The target is the putative monooxygenase YcnE.

Target sequence: MIKIIAKNFVKKDKIEEVLKLSKELVEATVKEEGCISYEMYQDVKDNTILTMIETWENKETLTLHSQSEHFQRIVPTMSVFMEKPTEMNVYNKVL

Starting antibody Fv, numbered sequentially along each chain: VH: EVQLQQSGVELVRAGSSVKMSCKASGYTFTKYFMNWVKQRPGQGLEWIGYNDPLIDTITYNEKFKGKTTLTVDKSSNTAYMQLRSLTSEDSAVYFCARANIFPGPGYLEYWGQGTTLTVSS VL: DIQMTQIPSSLSASLGDRVSISCRASQDIYKNVNWYQQKPDGTIKLLIYFASSLQSGVPSRFSGSGSGTDYSLTISNLEQEDIATYFCQQLFKVPLTFGGGTKLEIK

In silico complex, binder last:
């Protein structure tokens, strides 16, 4: 079981556009085999920081997610609205 | 100052194997994908596959899956490509290219200088 | 597999000209197109990502456009240093695929 924390730094004037695209991404991603959870959170102190918190069964299902039609259609569009590259951390579940 | 330094020219016999390297510097090696691309003389570019050193996975172009082995050594920030059962069709320049995690593994932002492989009969 | 048809295969133009290179995908790729420049010494660099976004450090005389299946790279005010081979690439679906390339020469 793998946990992903992907912190996105959104351009100030693009927050609503990223939320709209992220909603579509979440709705498609939760239907994927091996997706345990896929939820976006907004930082309480800085509303331009939108963090995707994900749980995947294994490395193989995470890899297939990154290659999926909805990922490749939506994520590059959102990337144009970012101030800087996404910070991503990957965790194994240990408890 | 991202740099991808590839190993030198290879002249090898048909039927043998070769292992070439791509040493990365100027960034955190495990945060990016490492792709490999083939270019035959006078021909276009063919994608071979990539390593994801963060989660230790490999994605191959099916065309190259039996021909190539892609590995990484995280302690030396080096990616390797081994080619086996070499034929004249394997004579090419081989590039490594770093992809950003976003927008995805095909965003080939930085390229190595290429390694020329010549396969003799 | 997604085929990328790149036209023309070669191009000759004068300094200061405006040239365009086209790339057609065999299916909709939702702007998942990059453009690369390969200099005569063999070095490759990214010019344009996501169909129209300019890579950092690339001169603004380079621009990209398109949607759906049809994409183009435009070079305005052509300079001597623009002598190169240009490749489009789709990154929508594995396997990643490239156009056949366009060799640009300046007469």
């Amino acid at each position: 079981m793998i946990k992903i924390i992907a912190k996105n730094f959104v351009k100030k004037d693009k927050i609503e556009e990223v939320l709209k695209l992220s909603k579509e991404l979440v709705e498609a991603t939760v239907k994927e085999e091996g997706c345990i959870s896929y939820e976006m959170y907004q930082d309480v102190k800085d509303n331009t920081i939108l963090t995707m918190i994900e749980t995947w069964e294994n490395k193989e299902t995470l890899t297939l997610h990154s290659q999926s039609e909805h990922f490749q259609r939506i994520v590059p569009t959102m990337s144009v609205f970012m101030e800087k590259p996404t910070e991503m951390n990957v965790y194994n579940k240990v408890l | 100052e991202v740099q991808l330094q590839q190993s030198g020219v290879e002249l090898v016999r048909a039927g043998s194997s070769v292992k070439m390297s791509c040493k990365a510097s100027g960034y955190t090696f495990t945060k990016y994908f490492m792709n490999w691309v083939k270019q035959r003389p006078g021909q276009g570019l063919e994608w071979i596959g990539y390593n994801d050193p963060l989660i230790d996975t490999i994605t191959y172009n099916e065309k190259f899956k039996g021909k190539t082995t892609l590995t990484v050594d995280k302690s030396s920030n080096t990616a390797y490509m081994q080619l086996r059962s070499l034929t004249s069709e394997d004579s090419a320049v081989y590039f490594c290219a770093r992809a950003n995690i976003f927008p995805g593994p095909g965003y080939l932002e930085y390229w190595g200088q290429g390694t020329t492989l010549t396969v003799s009969s | 597999d997604i085929q990328m048809t790149q036209i023309p295969s070669s191009l000759s133009a004068s300094l200061g000209d405006r040239v365009s290179i086209s790339c057609r995908a065999s299916q909709d790729i939702y702007k998942n197109v990059n453009w690369y420049q390969q200099k005569p010494d063999g070095t490759i660099k990214l010019l344009i990502y996501f169909a129209s976004s300019l890579q950092s450090g690339v001169p603004s005389r380079f621009s990209g456009s398109g949607s759906g299946t049809d994409y183009s790279l435009t070079i305005s005010n052509l300079e001597q240093e623009d002598i190169a081979t240009y490749f489009c690439q789709q990154l929508f679906k594995v396997p990643l695929t490239f156009g056949g390339g366009t060799k640009l020469e300046i007469k």

All structures and all gains, losses and neutral effects described here are computed estimates, not measurements.

The first mutant is VL F92->Q, in CDR-L3, where the phenylalanine lies against target E69, Q72 and R73. In this variant, predicted recognition of the target is far poorer. No reliable binding pose emerges, perhaps because glutamine lacks a flat ring to cover the stems of these long polar side chains.

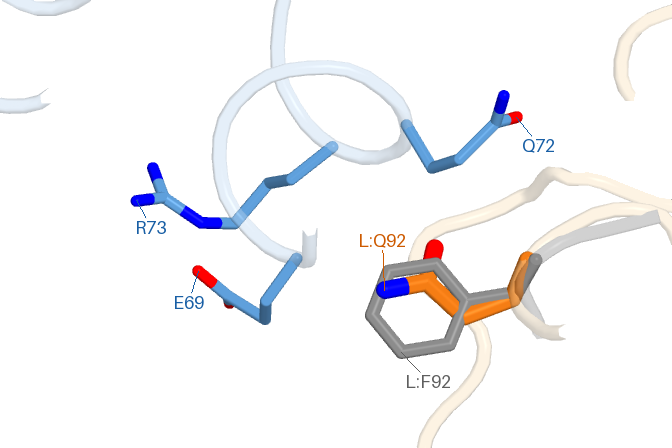
VL F92->Q on the earlier pose beside target E69, Q72 and R73, with the old side chain gray, the new one orange and target residues blue. The close-ups each come from a single predicted structure, whose polar contacts are dashed; the text counts only contacts that most of the models share.

VL Y30->F removes the hydroxyl from a CDR-L1 ring that rests on target R73. Per the modelling, it appears to be neutral. F30 keeps the contact, so the hydroxyl seems dispensable. The starting design remains the current lead.

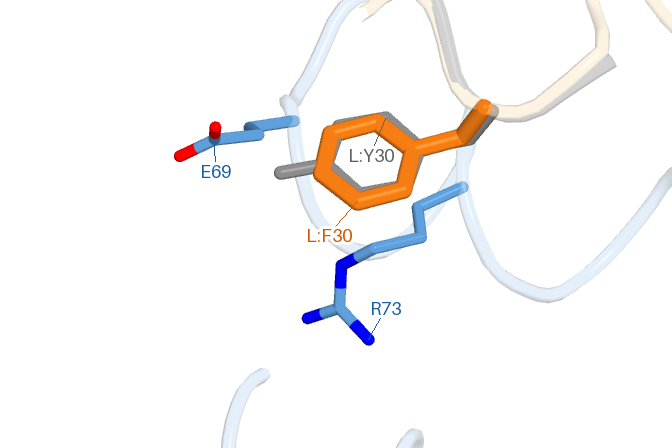
VL Y30->F with target E69 and R73.

VH I101->R replaces a CDR-H3 residue touching target M88. If we introduce it, we see tighter predicted binding, and the mutant becomes the current lead. R101 still meets M88, and VH F102 now reaches it too. Arginine's long stem may preserve the nonpolar contact while its neighbor settles against the methionine.

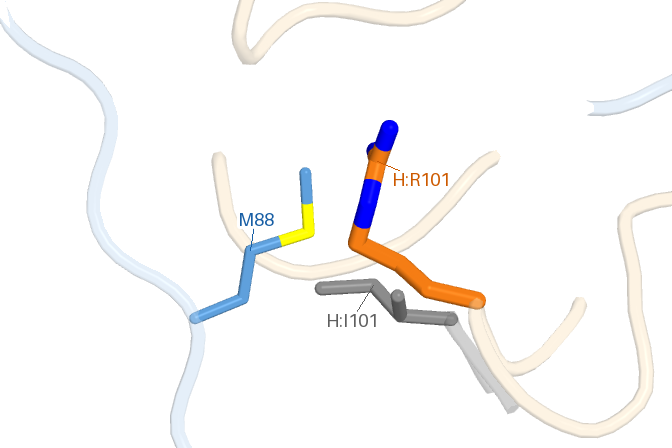
VH I101->R with target M88.

VL F92->Y adds a hydroxyl to the ring lying across target E69, Q72 and R73. Were the binder to take it on, the predicted result would be a large loss of binding. Y92 hydrogen-bonds to E69 and stays against Q72 and R73, while VH F102 loses target F71. The hydroxyl may shift how the binder sits, though these contacts hardly explain so large a drop.

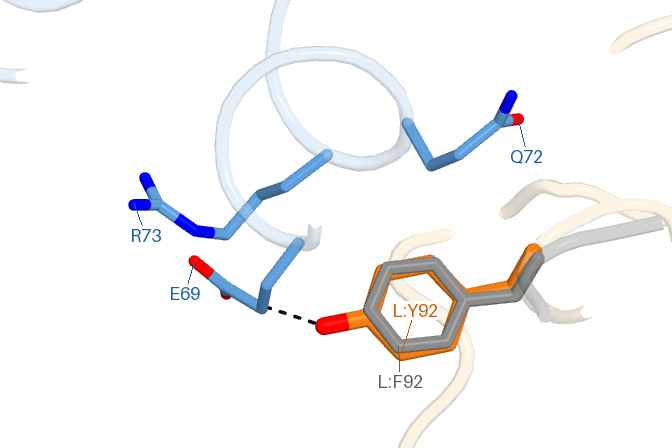
VL F92->Y with target E69, Q72 and R73.

Next comes VH F33->Y + P103->F. F33, in CDR-H1, has no consistent target contact, and P103, in CDR-H3, sits on target P76. For this pair, predicted binding gets better, and both mutations enter the current lead. Y33 only grazes target S66, whereas F103 covers target P76, S79 and V80 and hydrogen-bonds through its backbone to Q72.

Elsewhere, the VH F102 backbone bonds to target S79, VL N32 gains a hydrogen bond to target Q72, and VL K93 meets target E69, although F102 leaves target F71 and V75. A larger ring on the helical surface, plus the backbone NH that proline lacks, could explain the gain, but neither mutation is tested alone.

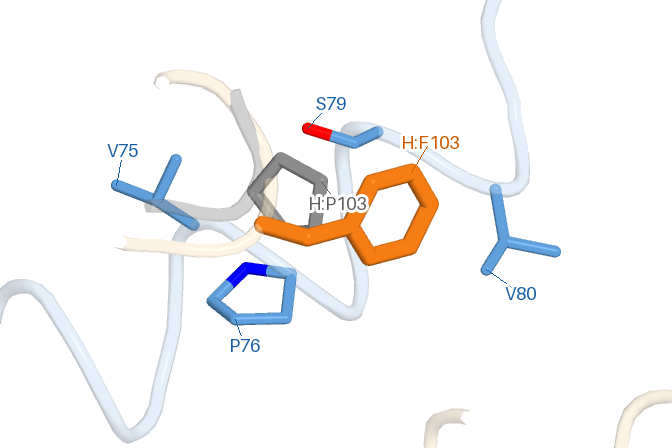
VH P103->F with target V75, P76, S79 and V80.

VH D56->E lengthens a CDR-H2 side chain that just brushes target K59. In this variant, predicted recognition is intact, and the current lead stands. E56 is equally marginal, so the extra reach apparently yields no firm salt bridge.

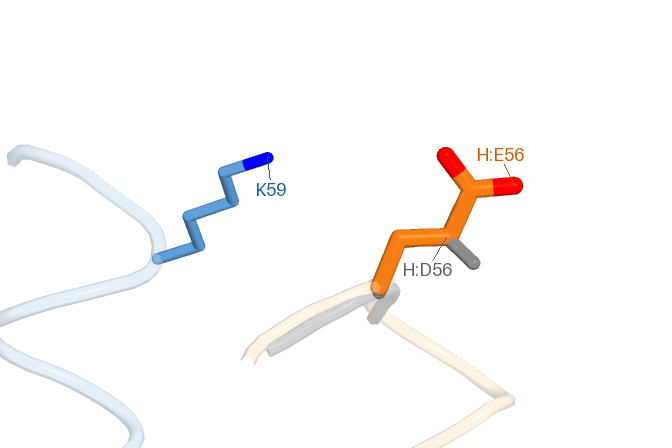
VH D56->E with target K59.

VH D56->N + VL F92->V alters both that slight contact with target K59 and the ring on target E69, Q72 and R73. Per the modelling, the pair appears to compromise binding severely. The complex has no dependable pose. Short, branched valine is the likelier cause, given the other results at VL 92, but the two effects are not separated.

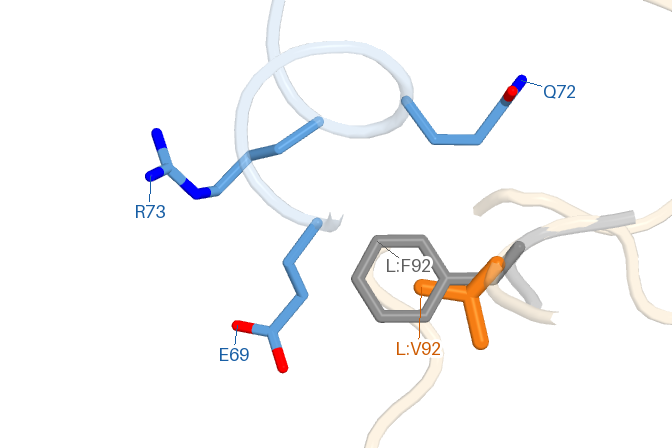
VL F92->V on the earlier pose, with target E69, Q72 and R73.

VH F102->L changes a residue whose ring touches target T86 and M88 and whose backbone bonds to target S79. If we introduce it, predicted binding holds steady, and the current lead keeps F102. Leucine loses both side-chain contacts but retains the hydrogen bond, suggesting that the backbone matters more here than the ring.

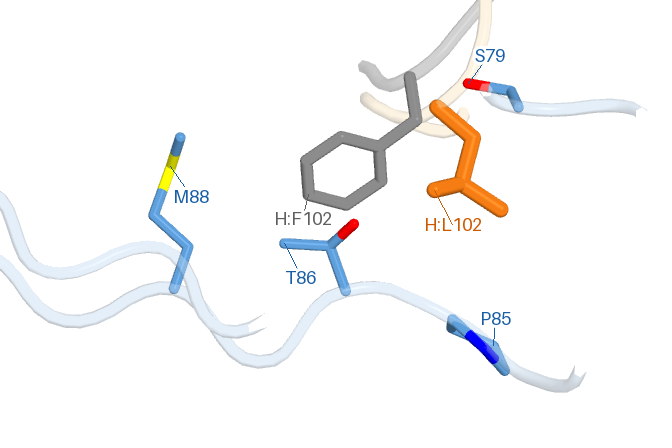
VH F102->L with target S79, P85, T86 and M88.

VH D56->T removes the negative charge at the fringe of target K59. Were the binder to take it on, we would expect no real change in binding. T56 also just skims the lysine, so the charge probably contributes little. D56 stays.

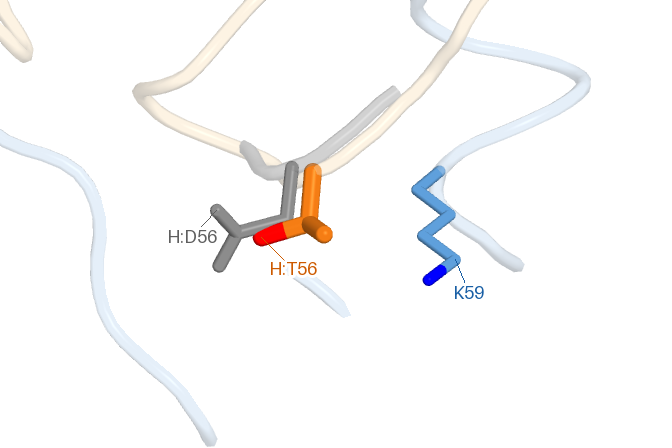
VH D56->T with target K59.

VH L108->E puts an acid at a CDR-H3 position with no lasting target contact. Here predicted binding gets better, and the mutant becomes the current lead. E108 stays clear of the target too, and VL K93 loses its contact with target E69. The contacts do not explain the gain, which may come from an effect on loop shape or overall charge.

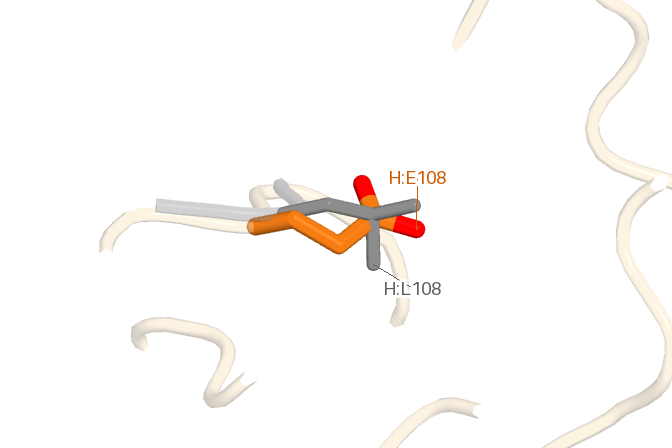
VH L108->E, with no target residue near enough to draw.

VH Y50->N + VL F92->K replaces a CDR-H2 tyrosine hydrogen-bonded to target Q67 along with the ring on target E69, Q72 and R73. In this variant, predicted recognition is much poorer. Its pose is too uncertain to assign contacts. Asparagine may be too short to reach Q67, but the pair cannot show which loss matters.

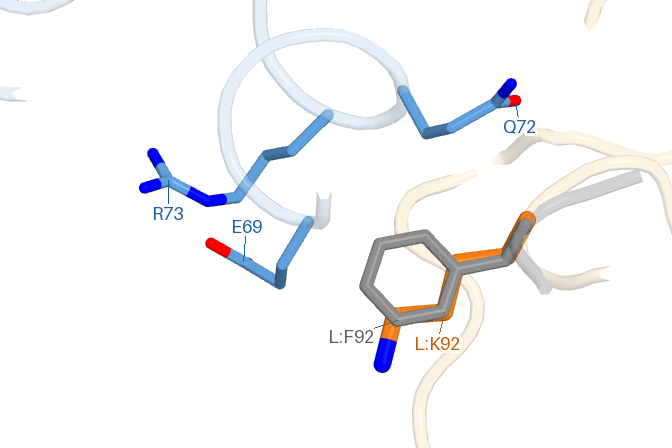
VL F92->K with target E69, Q72 and R73.

VL F92->K alone gives up the same ring contacts while leaving VH Y50 in place. Per the modelling, it appears to compromise binding heavily. Again no trustworthy pose forms, so this mutation is enough for a large drop and the cost of VH Y50->N remains unknown. Lysine could pair with target E69, but it offers no flat face and brings positive charge near target R73.

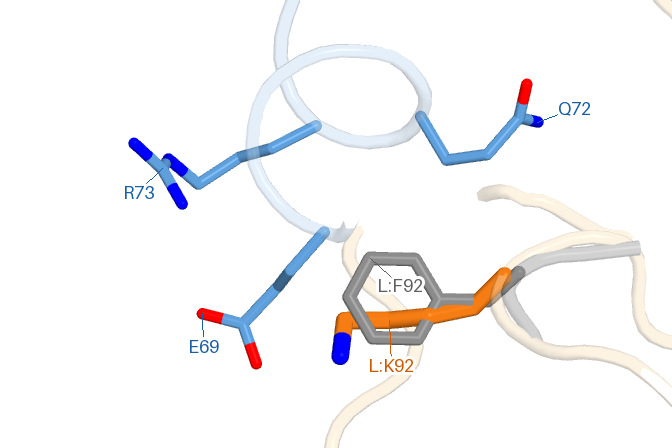
VL F92->K on the earlier pose, with target E69, Q72 and R73.

VL Y30->R + F50->G removes two rings, one on target R73 and the other, in CDR-L2, on target P76, T77 and V80. If we introduce both, we see far looser predicted binding. The model cannot place the binder with confidence. Glycine presumably leaves a largely nonpolar patch uncovered, and arginine may repel R73. Either could be responsible.

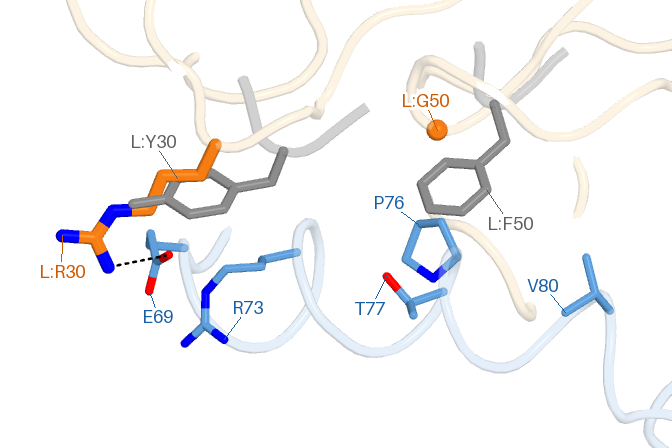
VL Y30->R + F50->G with target E69, R73, P76, T77 and V80.

VH N100->D adds a charge at a CDR-H3 position that makes no regular contact with the target. Were the binder to take it on, the predicted result would be a loss of binding. D100 remains out of contact, but VH F102 gives up its backbone bond to target S79 and its contacts with T86 and M88, leaning on V75 and S79 instead. The charge seems to act indirectly, by rearranging the loop.

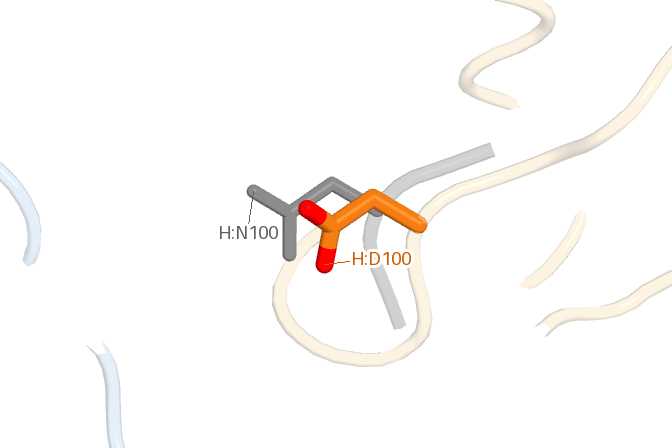
VH N100->D, with no target residue near enough to draw.

VH P105->S replaces a CDR-H3 proline in light contact with target S66, Q67 and Q72. With this mutation, predicted binding gets worse. S105 just reaches target S79. VH F102 moves to target S66 and F71, losing T86 and its backbone bond to S79, and VH L54 loses target M88. Proline's rigidity probably helps hold the loop in position.

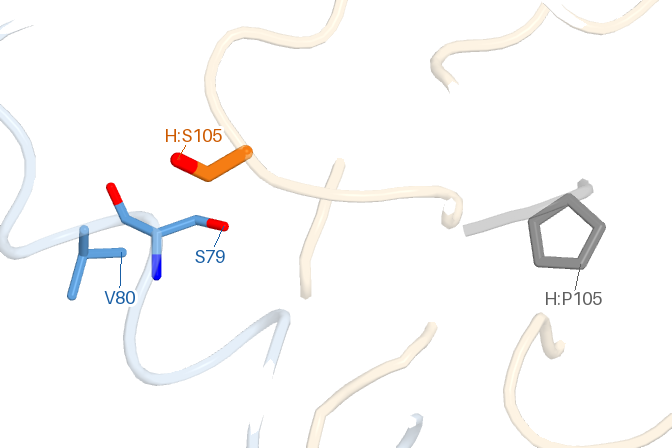
VH P105->S with target S79 and V80, the old binder laid onto the new pose.

The best design carries VH F33->Y + I101->R + P103->F + L108->E, with VL unchanged. It is predicted to bind far better than the start, and its interface is modelled with confidence.

Final sequence: VH: EVQLQQSGVELVRAGSSVKMSCKASGYTFTKYYMNWVKQRPGQGLEWIGYNDPLIDTITYNEKFKGKTTLTVDKSSNTAYMQLRSLTSEDSAVYFCARANRFFGPGYEEYWGQGTTLTVSS VL: DIQMTQIPSSLSASLGDRVSISCRASQDIYKNVNWYQQKPDGTIKLLIYFASSLQSGVPSRFSGSGSGTDYSLTISNLEQEDIATYFCQQLFKVPLTFGGGTKLEIK

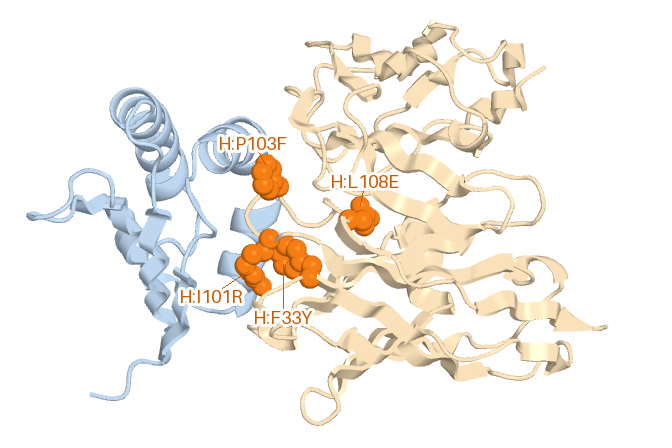
The whole final complex, with the target pale blue, the binder pale orange and side chains that differ from the start as orange spheres.

The predictions favor aromatic rings along the target's helical surface from E69 to V80. The clearest preference is phenylalanine at VL 92, over target E69, Q72 and R73, where every replacement tried fares far worse, even tyrosine. Either tyrosine or phenylalanine serves at VL 30, against target R73. VL F50 and VH F103 cover the patch around target P76 and V80, although neither is tested in isolation.

Hydrogen bonds surround these rings. Target Q72 pairs with VL N32 and the backbones of VL L91 and VH F103, target Q67 with VH Y50 and T59, and target T63 with VH T57. VH L54 and I55 supply aliphatic contacts across target K59, L62, M88 and V90.

In CDR-H3, the predictions favor R101, E108 and a loop that keeps the backbone of VH 102, whether phenylalanine or leucine, bonded to target S79. VH 56 accepts aspartate, glutamate or threonine equally. Avoid replacing VL F92, stripping the VL 30 and 50 rings together, or disturbing the loop with VH N100->D or P105->S.